Mutating a minibinder against a bacterial DUF971 domain-containing protein

Target sequence: MLTTPEQRGTPAEIRKQGGAGMTIRWQDGHASTFGARYLRGRCPCAQCVSEVTGQRLVSEEHIAPDVGIESARTVGNYALHFSFSDGHTTGIYSFDYLRRTCPCPACSGDRPAADA

Starting binder sequence: SDFVLRGENLNHPNSKDYTIPARYLKEELRRILIEEVGLSEIEADRIADELDIRLVRYGIRQMEYKFVYDGRKYSITPMKDGNYYKVNLRREN

Predicted starting complex, target first:
Amino acid sequence: MLTTPEQRGTPAEIRKQGGAGMTIRWQDGHASTFGARYLRGRCPCAQCVSEVTGQRLVSEEHIAPDVGIESARTVGNYALHFSFSDGHTTGIYSFDYLRRTCPCPACSGDRPAADA
Amino acid sequence: SDFVLRGENLNHPNSKDYTIPARYLKEELRRILIEEVGLSEIEADRIADELDIRLVRYGIRQMEYKFVYDGRKYSITPMKDGNYYKVNLRREN
Repeated sequence: MLTTPEQRGTPAEIRKQGGAGMTIRWQDGHASTFGARYLRGRCPCAQCVSEVTGQRLVSEEHIAPDVGIESARTVGNYALHFSFSDGHTTGIYSFDYLRRTCPCPACSGDRPAADA
Repeated sequence: SDFVLRGENLNHPNSKDYTIPARYLKEELRRILIEEVGLSEIEADRIADELDIRLVRYGIRQMEYKFVYDGRKYSITPMKDGNYYKVNLRREN
């Protein structure tokens, strides 16, 4: 079965149970599981990533291990907004961005937790 | 706090999405604010100018701009997508 680039970045189902993380199943059949700390440490907002240099200013190591997702909502048909338990609410995560940052070994060019 | 969302029902019922070529961002934001919300040309110019400066001149990739008009809360949320911006206009009840 053929899939398109649009299907890889288009969610079929988004599921959140509690504050520890969320799962997205994509239209190409892939599934991504995101931990809350992982998402918080990859926030794309201007407070977390320099708009001038593109350098990440706040990363996962700066985030408390017990951070949670307090709420999530859609932004259009193309993104999610999260409110985190540390008070951070400025990030908007496109579905393309979420797919590009899927932490699974197959999607990660850098496998931060894959050695376990 | 738990939810399940499926593809076709992702967008909020009081919102609309636009895809705008980057070179037309300011002009199209002004038009959307006037035609979809009803802002005066002066107010629409002010908001469109601020968004253009932050997104295009200062390189901010995404931002949510909130405003109130005629007693209703709105947000307009541009996000850069290559040579385009994805823009969501949402009315909060």

All structures and changes in binding described here are computed predictions, not experimental observations.

1. Problem: The starting binder is the first working design. What happens when it receives R6K in strand 1 and Y58H in helix 2? Solution: Computed binding stays about the same, and neither mutation is kept. Binder Arg6 forms a salt bridge with target Glu13, whereas Lys6 only rests against it. Binder residue 58 grazes target Glu51 as either tyrosine or histidine. The salt bridge appears dispensable.

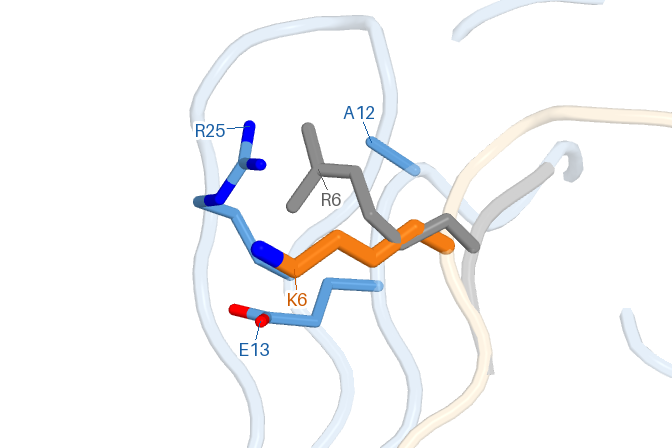
R6K near target Ala12, Glu13 and Arg25, with the old side chain gray, the new one orange and target residues blue. The close-ups each come from a single predicted structure, whose polar contacts are dashed; the description keeps to bonds found in a majority of the models.

2. Problem: How does the binder fare with the loop mutations S1G, D2N and L10F, plus K86P in strand 5? Solution: It underperforms in silico and is set aside. Gly1 loses serine's side-chain hydrogen bond to target Lys16 but gains a backbone bond to target Glu70. Phe10 leaves target Phe95 for Ala12 and Ile14, and bonds to target Asn77 as binder Asn11 stops doing so. Asn2 and Pro86 keep the earlier contacts. No single mutation can be blamed from this trial.

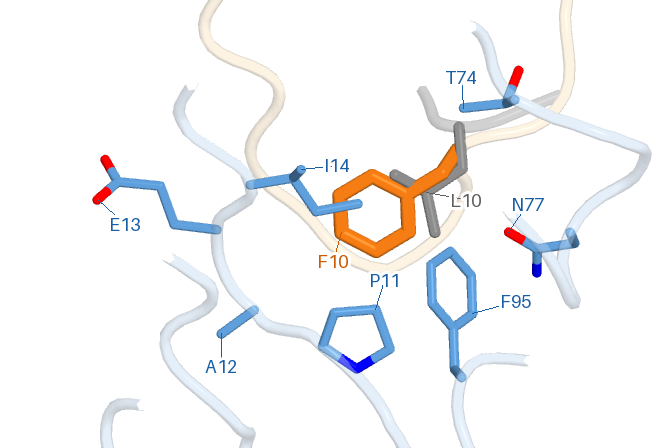
L10F among target Pro11, Ala12, Ile14, Thr74, Asn77 and Phe95.

3. Problem: What do T77S in strand 4 and R90Q in strand 5 do together? Solution: The pair is expected to reduce affinity and is dropped. Binder Ser77 retains the backbone hydrogen bond to target Tyr78 but, lacking threonine's methyl group, loses contact with target Val75. Gln90 removes a positive charge near target Arg73, yet gives up a hydrogen bond to the backbone of target Thr74. Either loss could contribute.

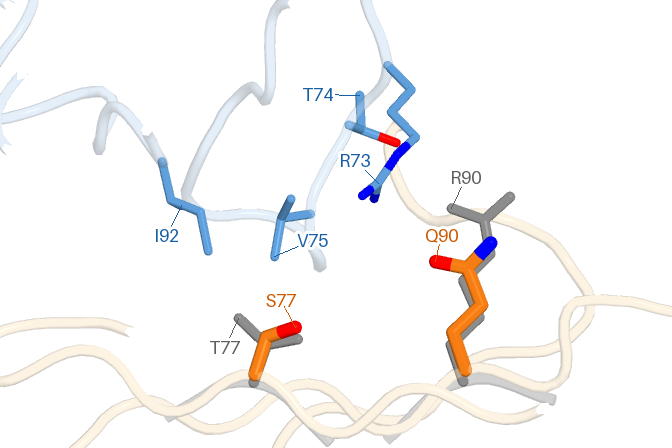
T77S and R90Q beside target Arg73, Thr74, Val75 and Ile92.

4. Problem: What is the effect of K86P alone? Solution: The predicted effect is negative, so Lys86 stays. Both residues lie against target Tyr78, and the contacts do not explain the result. Proline lacks an amide hydrogen and restricts the backbone, so it may disturb binder strand 5. It may also account for some of the decline in trial 2.

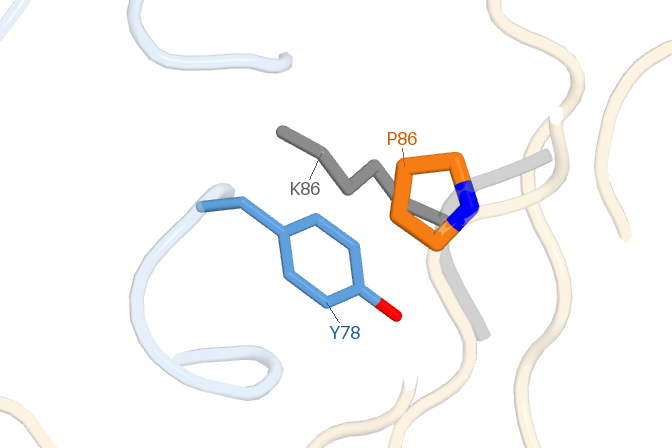
K86P next to target Tyr78.

5. Problem: How does the binder respond to E64I in strand 3? Solution: Computed binding goes up, and this becomes the working design. Binder Glu64 forms a salt bridge with target Arg73; Ile64 instead nestles against target His81 and Ile92. Nearby, binder Arg61 gains a salt bridge with target Glu51, and binder Gln62 meets target Pro44. Covering this patch with a branched nonpolar side chain is probably worth more than the original charge pair, which must compete with water.

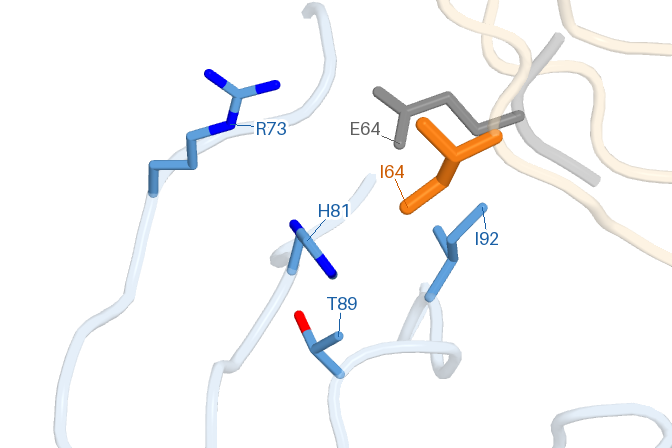
E64I with target Arg73, His81, Thr89 and Ile92.

6. Problem: What follows from F3A, M63K, S75R and K86E, in strands 1, 3, 4 and 5 respectively? Solution: The variant is expected to be a far weaker binder and is discarded. Binder Phe3 lies against target Ile14, Lys16 and Ala72 and pairs with the Lys16 backbone. The small Ala3 loses this hold, and its neighbours shed contacts too. Arg75 hydrogen-bonds to target His81 but brings like charge near target Arg73, while contacts at binder positions 63 and 86 are unchanged. Losing the ring is a plausible main cause, though it is not tested alone.

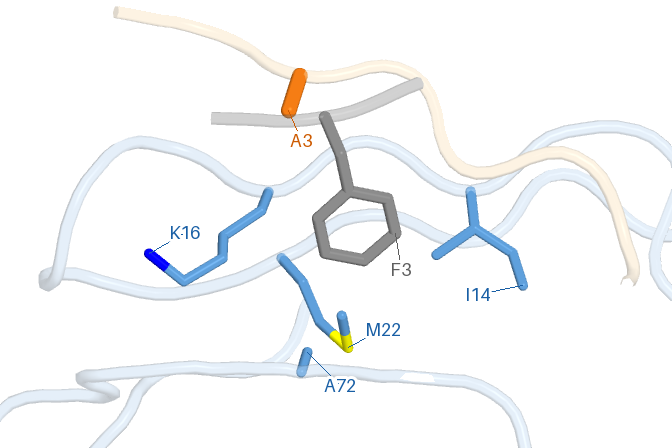
F3A among target Ile14, Lys16, Met22 and Ala72.

7. Problem: What comes of combining I60K in a loop with R90M in strand 5? Solution: Computed binding goes down, leaving the working design as it is. Binder Lys60 gains a salt bridge with target Glu51, but binder Arg61 loses its own, so one bridge merely replaces another. Met90 abandons arginine's contact with target Arg73 and its hydrogen bond to the backbone of target Thr74. Together with trial 3, this suggests that Arg90 is useful despite the nearby like charge, although neither trial isolates it.

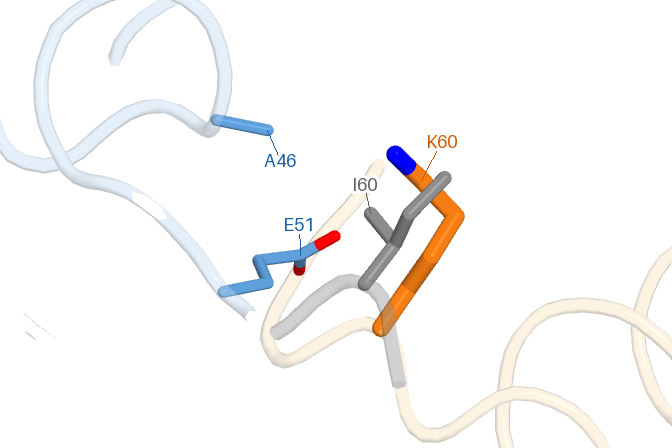
I60K near target Ala46 and Glu51.

8. Problem: What does V4T in strand 1 do? Solution: The predicted effect is neutral, and Val4 is retained. Both side chains sit against target Glu13 and Arg15. Threonine shares valine's branched shape and preference for strands, and its hydroxyl is probably easy to accommodate beside these charged residues.

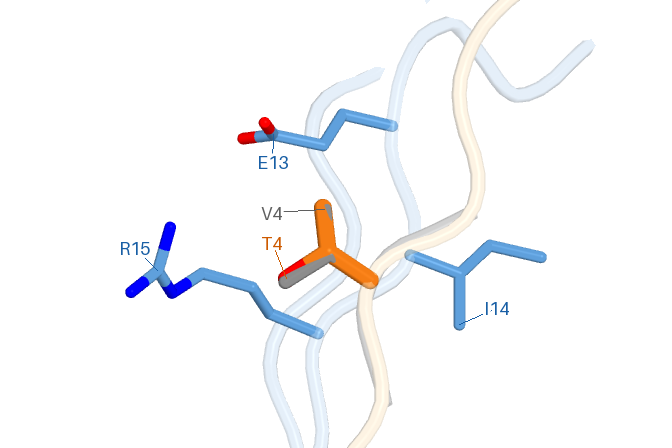
V4T alongside target Glu13, Ile14 and Arg15.

9. Problem: How does L10F, in the loop after strand 1, perform with S75T in strand 4? Solution: The variant outperforms the working design in silico, and both mutations carry forward. Binder Leu10 contacts target Pro11 and Phe95; Phe10 spreads over target Pro11, Ala12 and Ile14. Its backbone keeps a hydrogen bond to target Thr74 and adds one to Asn77, which binder Glu8 now also engages. Thr75 has no lasting target contact, so the ring's fit on this nonpolar patch is the likelier, though unproven, explanation. Other mutations may have masked it in trial 2.

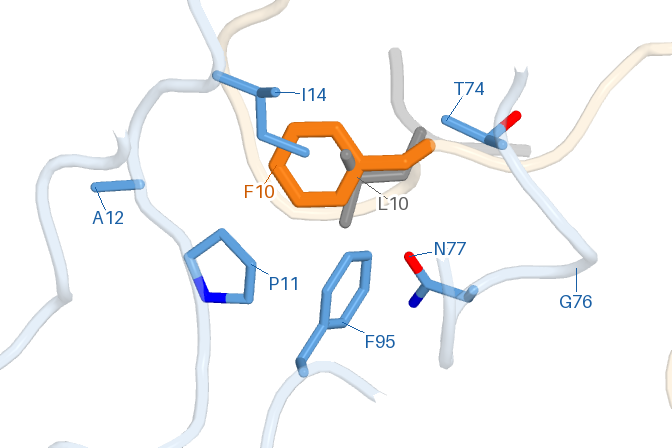
L10F with target Pro11, Ala12, Ile14, Thr74, Asn77 and Phe95.

10. Problem: What results from D2T and F10Y in loops, L5F in strand 1 and M79N in strand 4? Solution: Computed binding goes down sharply, and none is kept. Binder Tyr10 has no stable target contact, perhaps because its hydroxyl fits poorly on the nonpolar patch. The shorter, polar Asn79 only skims target Tyr78, Ile92 and Ser94, which methionine covers, and Thr2 loses the hydrogen bond to target Gly18. Phe5 adds packing against target Ile14 and Thr74, apparently too little to compensate.

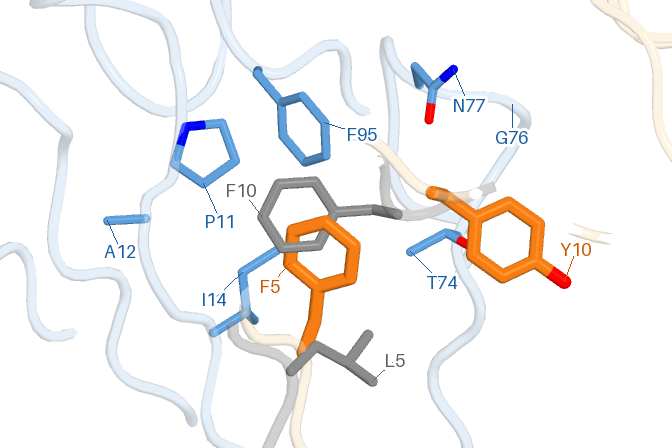
F10Y and L5F near target Pro11, Ala12, Ile14, Thr74 and Asn77.

11. Problem: What happens with the loop mutations D2N and N9D, plus D17T in strand 2 and I76L in strand 4? Solution: The set is expected to reduce affinity greatly and is rejected. Binder Thr17 still meets target Tyr78 but loses aspartate's contact with Gly76 and bond to the Asn77 backbone. The backbones of binder Glu8 and Phe10 also lose their hydrogen bonds to the target, while contacts at binder positions 2, 9 and 76 change little. Displacement of the loop carrying Phe10 may be the cost, but which mutation causes it is unclear.

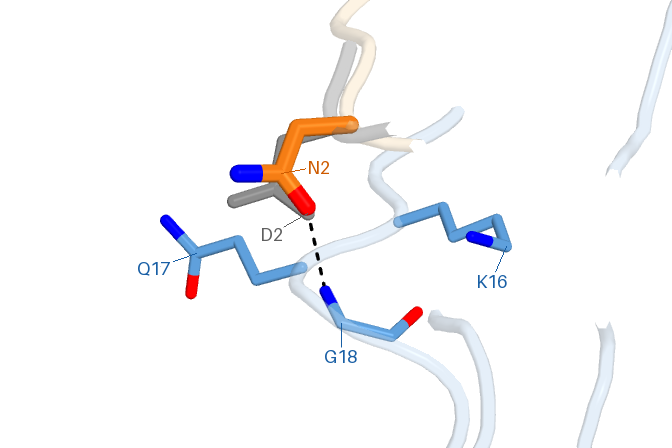
D2N beside target Lys16, Gln17 and Gly18.

12. Problem: How do F3W and L5K in strand 1, E8N in the next loop and D17N in strand 2 affect the binder? Solution: Their predicted effect is negative, so the working design stands. The bulkier Trp3 leaves phenylalanine's site for target Glu13 and Arg15. Binder Asp2 and Val4 form new backbone bonds with target Lys16 and Ile14, suggesting that the strand pairing shifts. Lys5 adds a hydrogen bond to target Ala12, but binder positions 8 and 17 both lose theirs to target Asn77.

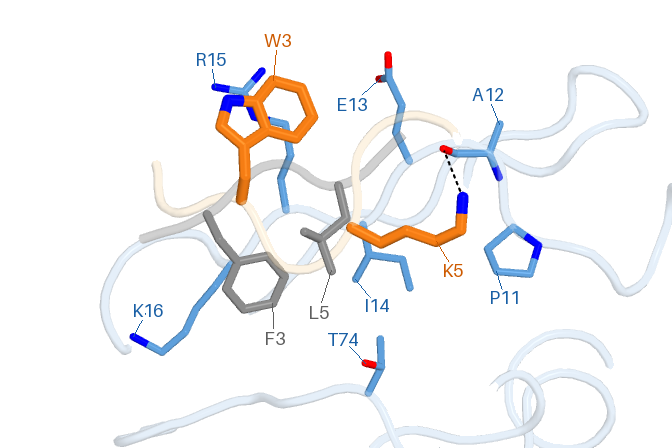
F3W and L5K along target Pro11 to Lys16 and Thr74.

13. Problem: What is the outcome of S1E and E92I near the chain ends, together with R6K and I64A? Solution: This variant underperforms in silico by a wide margin and is dropped. Binder Ala64 is too short to reproduce isoleucine's packing against target His81, Thr90 and Ile92. Glu1 loses a backbone hydrogen bond to target Lys16, and Ile92 of the binder cannot keep glutamate's salt bridge with target Arg73. Lys6 again loses the bridge to target Glu13, but trial 1 tolerates that, making the other losses stronger suspects.

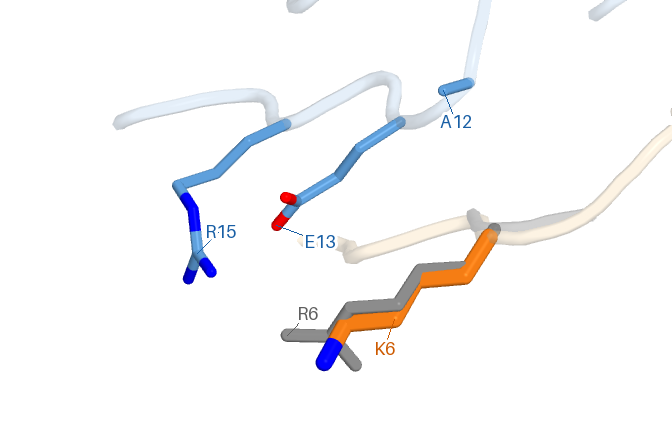
R6K near target Ala12, Glu13 and Arg15.

14. Problem: What do D2S in the opening loop and L5H in strand 1 produce? Solution: The result is expected to be a weaker binder, and neither mutation is adopted. Binder Ser2 loses aspartate's contact with target Gln17 and its hydrogen bond to the Gly18 backbone. His5 preserves backbone pairing with target Ile14 and touches Thr74, while binder Glu8 releases target Asn77. Either the looser chain end or the more polar residue at position 5 could be responsible.

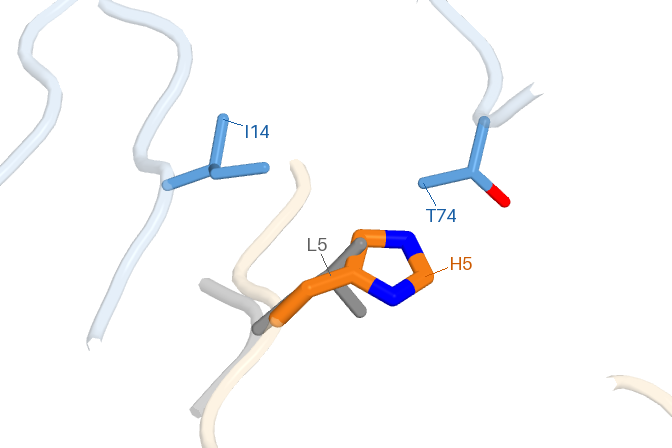
L5H beside target Ile14 and Thr74.

15. Problem: How does the binder fare with R6K, the loop mutation N11S, D17S in strand 2 and T77A in strand 4? Solution: The combination is expected to enhance affinity and becomes the working design. Binder Ser11 hydrogen-bonds to the backbone of target Asn77, a role that position 17 gives up. Lys6 loses the salt bridge with target Glu13 but also avoids arginine's closeness to the positive target Arg15. Binder Ala77 largely withdraws from target Val75, Tyr78 and Ile92, while binder Ile60 and Gln62 gain contacts with target Ala46 and Cys45, respectively. Smaller side chains may let the binder settle differently, but the contacts single out no cause.

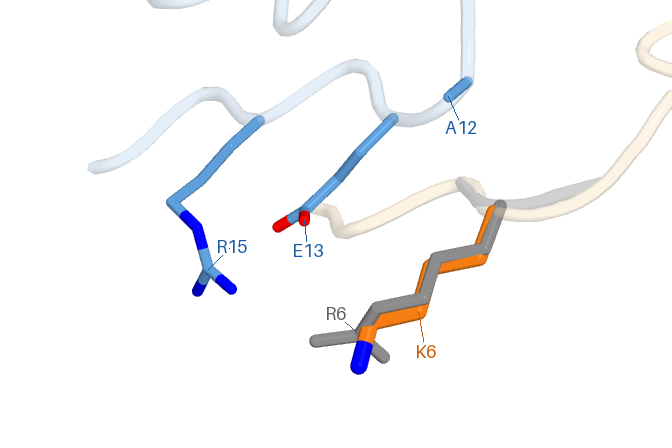
R6K with target Ala12, Glu13 and Arg15.

16. Problem: What is the effect of Q62E, in the loop before strand 3? Solution: Computed binding goes down steeply, so Gln62 stays. Glutamine fits against target Pro44, Cys45 and Ile92 and hydrogen-bonds to the Ile92 backbone; of these, glutamate keeps only the Ile92 packing. Binder Arg61 and Met79 lose contacts too. The two side chains have nearly the same shape, so the likely cause is replacing a neutral hydrogen-bond donor with a charge that cannot donate and is costly to bury.

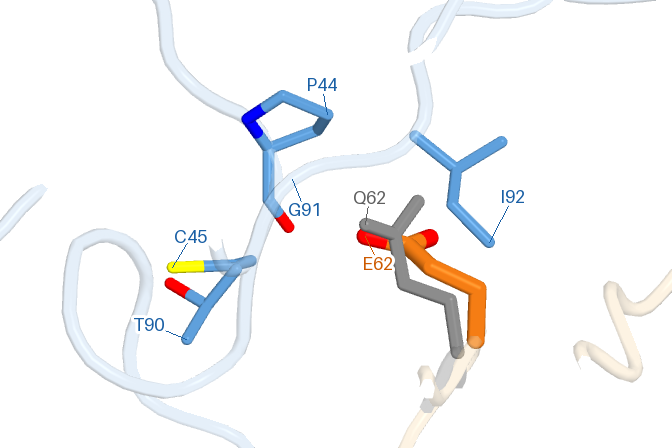
Q62E among target Pro44, Cys45, Thr90, Gly91 and Ile92.

The best design overall comes from trial 15 and carries R6K, L10F, N11S, D17S, E64I, S75T and T77A. It is expected to be a far stronger binder than the start, and its interface is modelled with confidence.

Final binder sequence: SDFVLKGENFSHPNSKSYTIPARYLKEELRRILIEEVGLSEIEADRIADELDIRLVRYGIRQMIYKFVYDGRKYTIAPMKDGNYYKVNLRREN

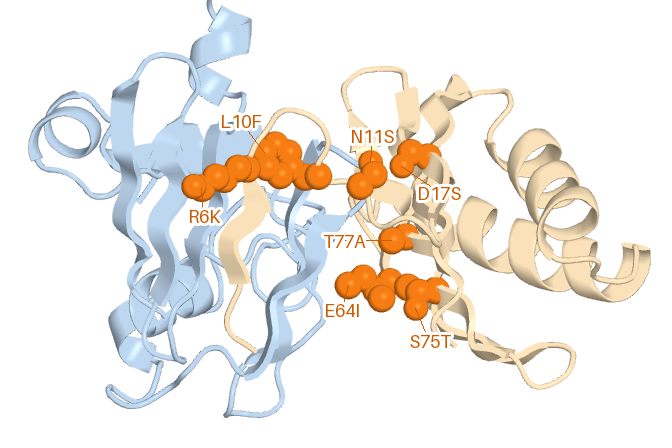
The whole final complex, with the target pale blue, the binder pale orange and side chains that differ from the start as orange spheres.

The predictions favor a binder whose first strand pairs with the target backbone at Ala12, Ile14 and Lys16, supported by well-fitted nonpolar side chains. Single mutations give the clearest guidance: a neutral amide at binder position 62 for the backbone of target Ile92, and isoleucine at 64 against target His81 and Ile92. Combined mutations suggest phenylalanine at binder positions 3 and 10, methionine at 79 and arginine at 90, along with loop hydrogen bonds to target Gly18, Thr74 and Asn77. Binder position 4 accepts valine or threonine, and position 6 needs no salt bridge.

The predictions disfavor a negative charge at binder position 62 and proline at 86. Less directly, they also argue against shrinking residue 3 or 64, enlarging the rings at 3 and 10, and placing a short polar side chain at 79.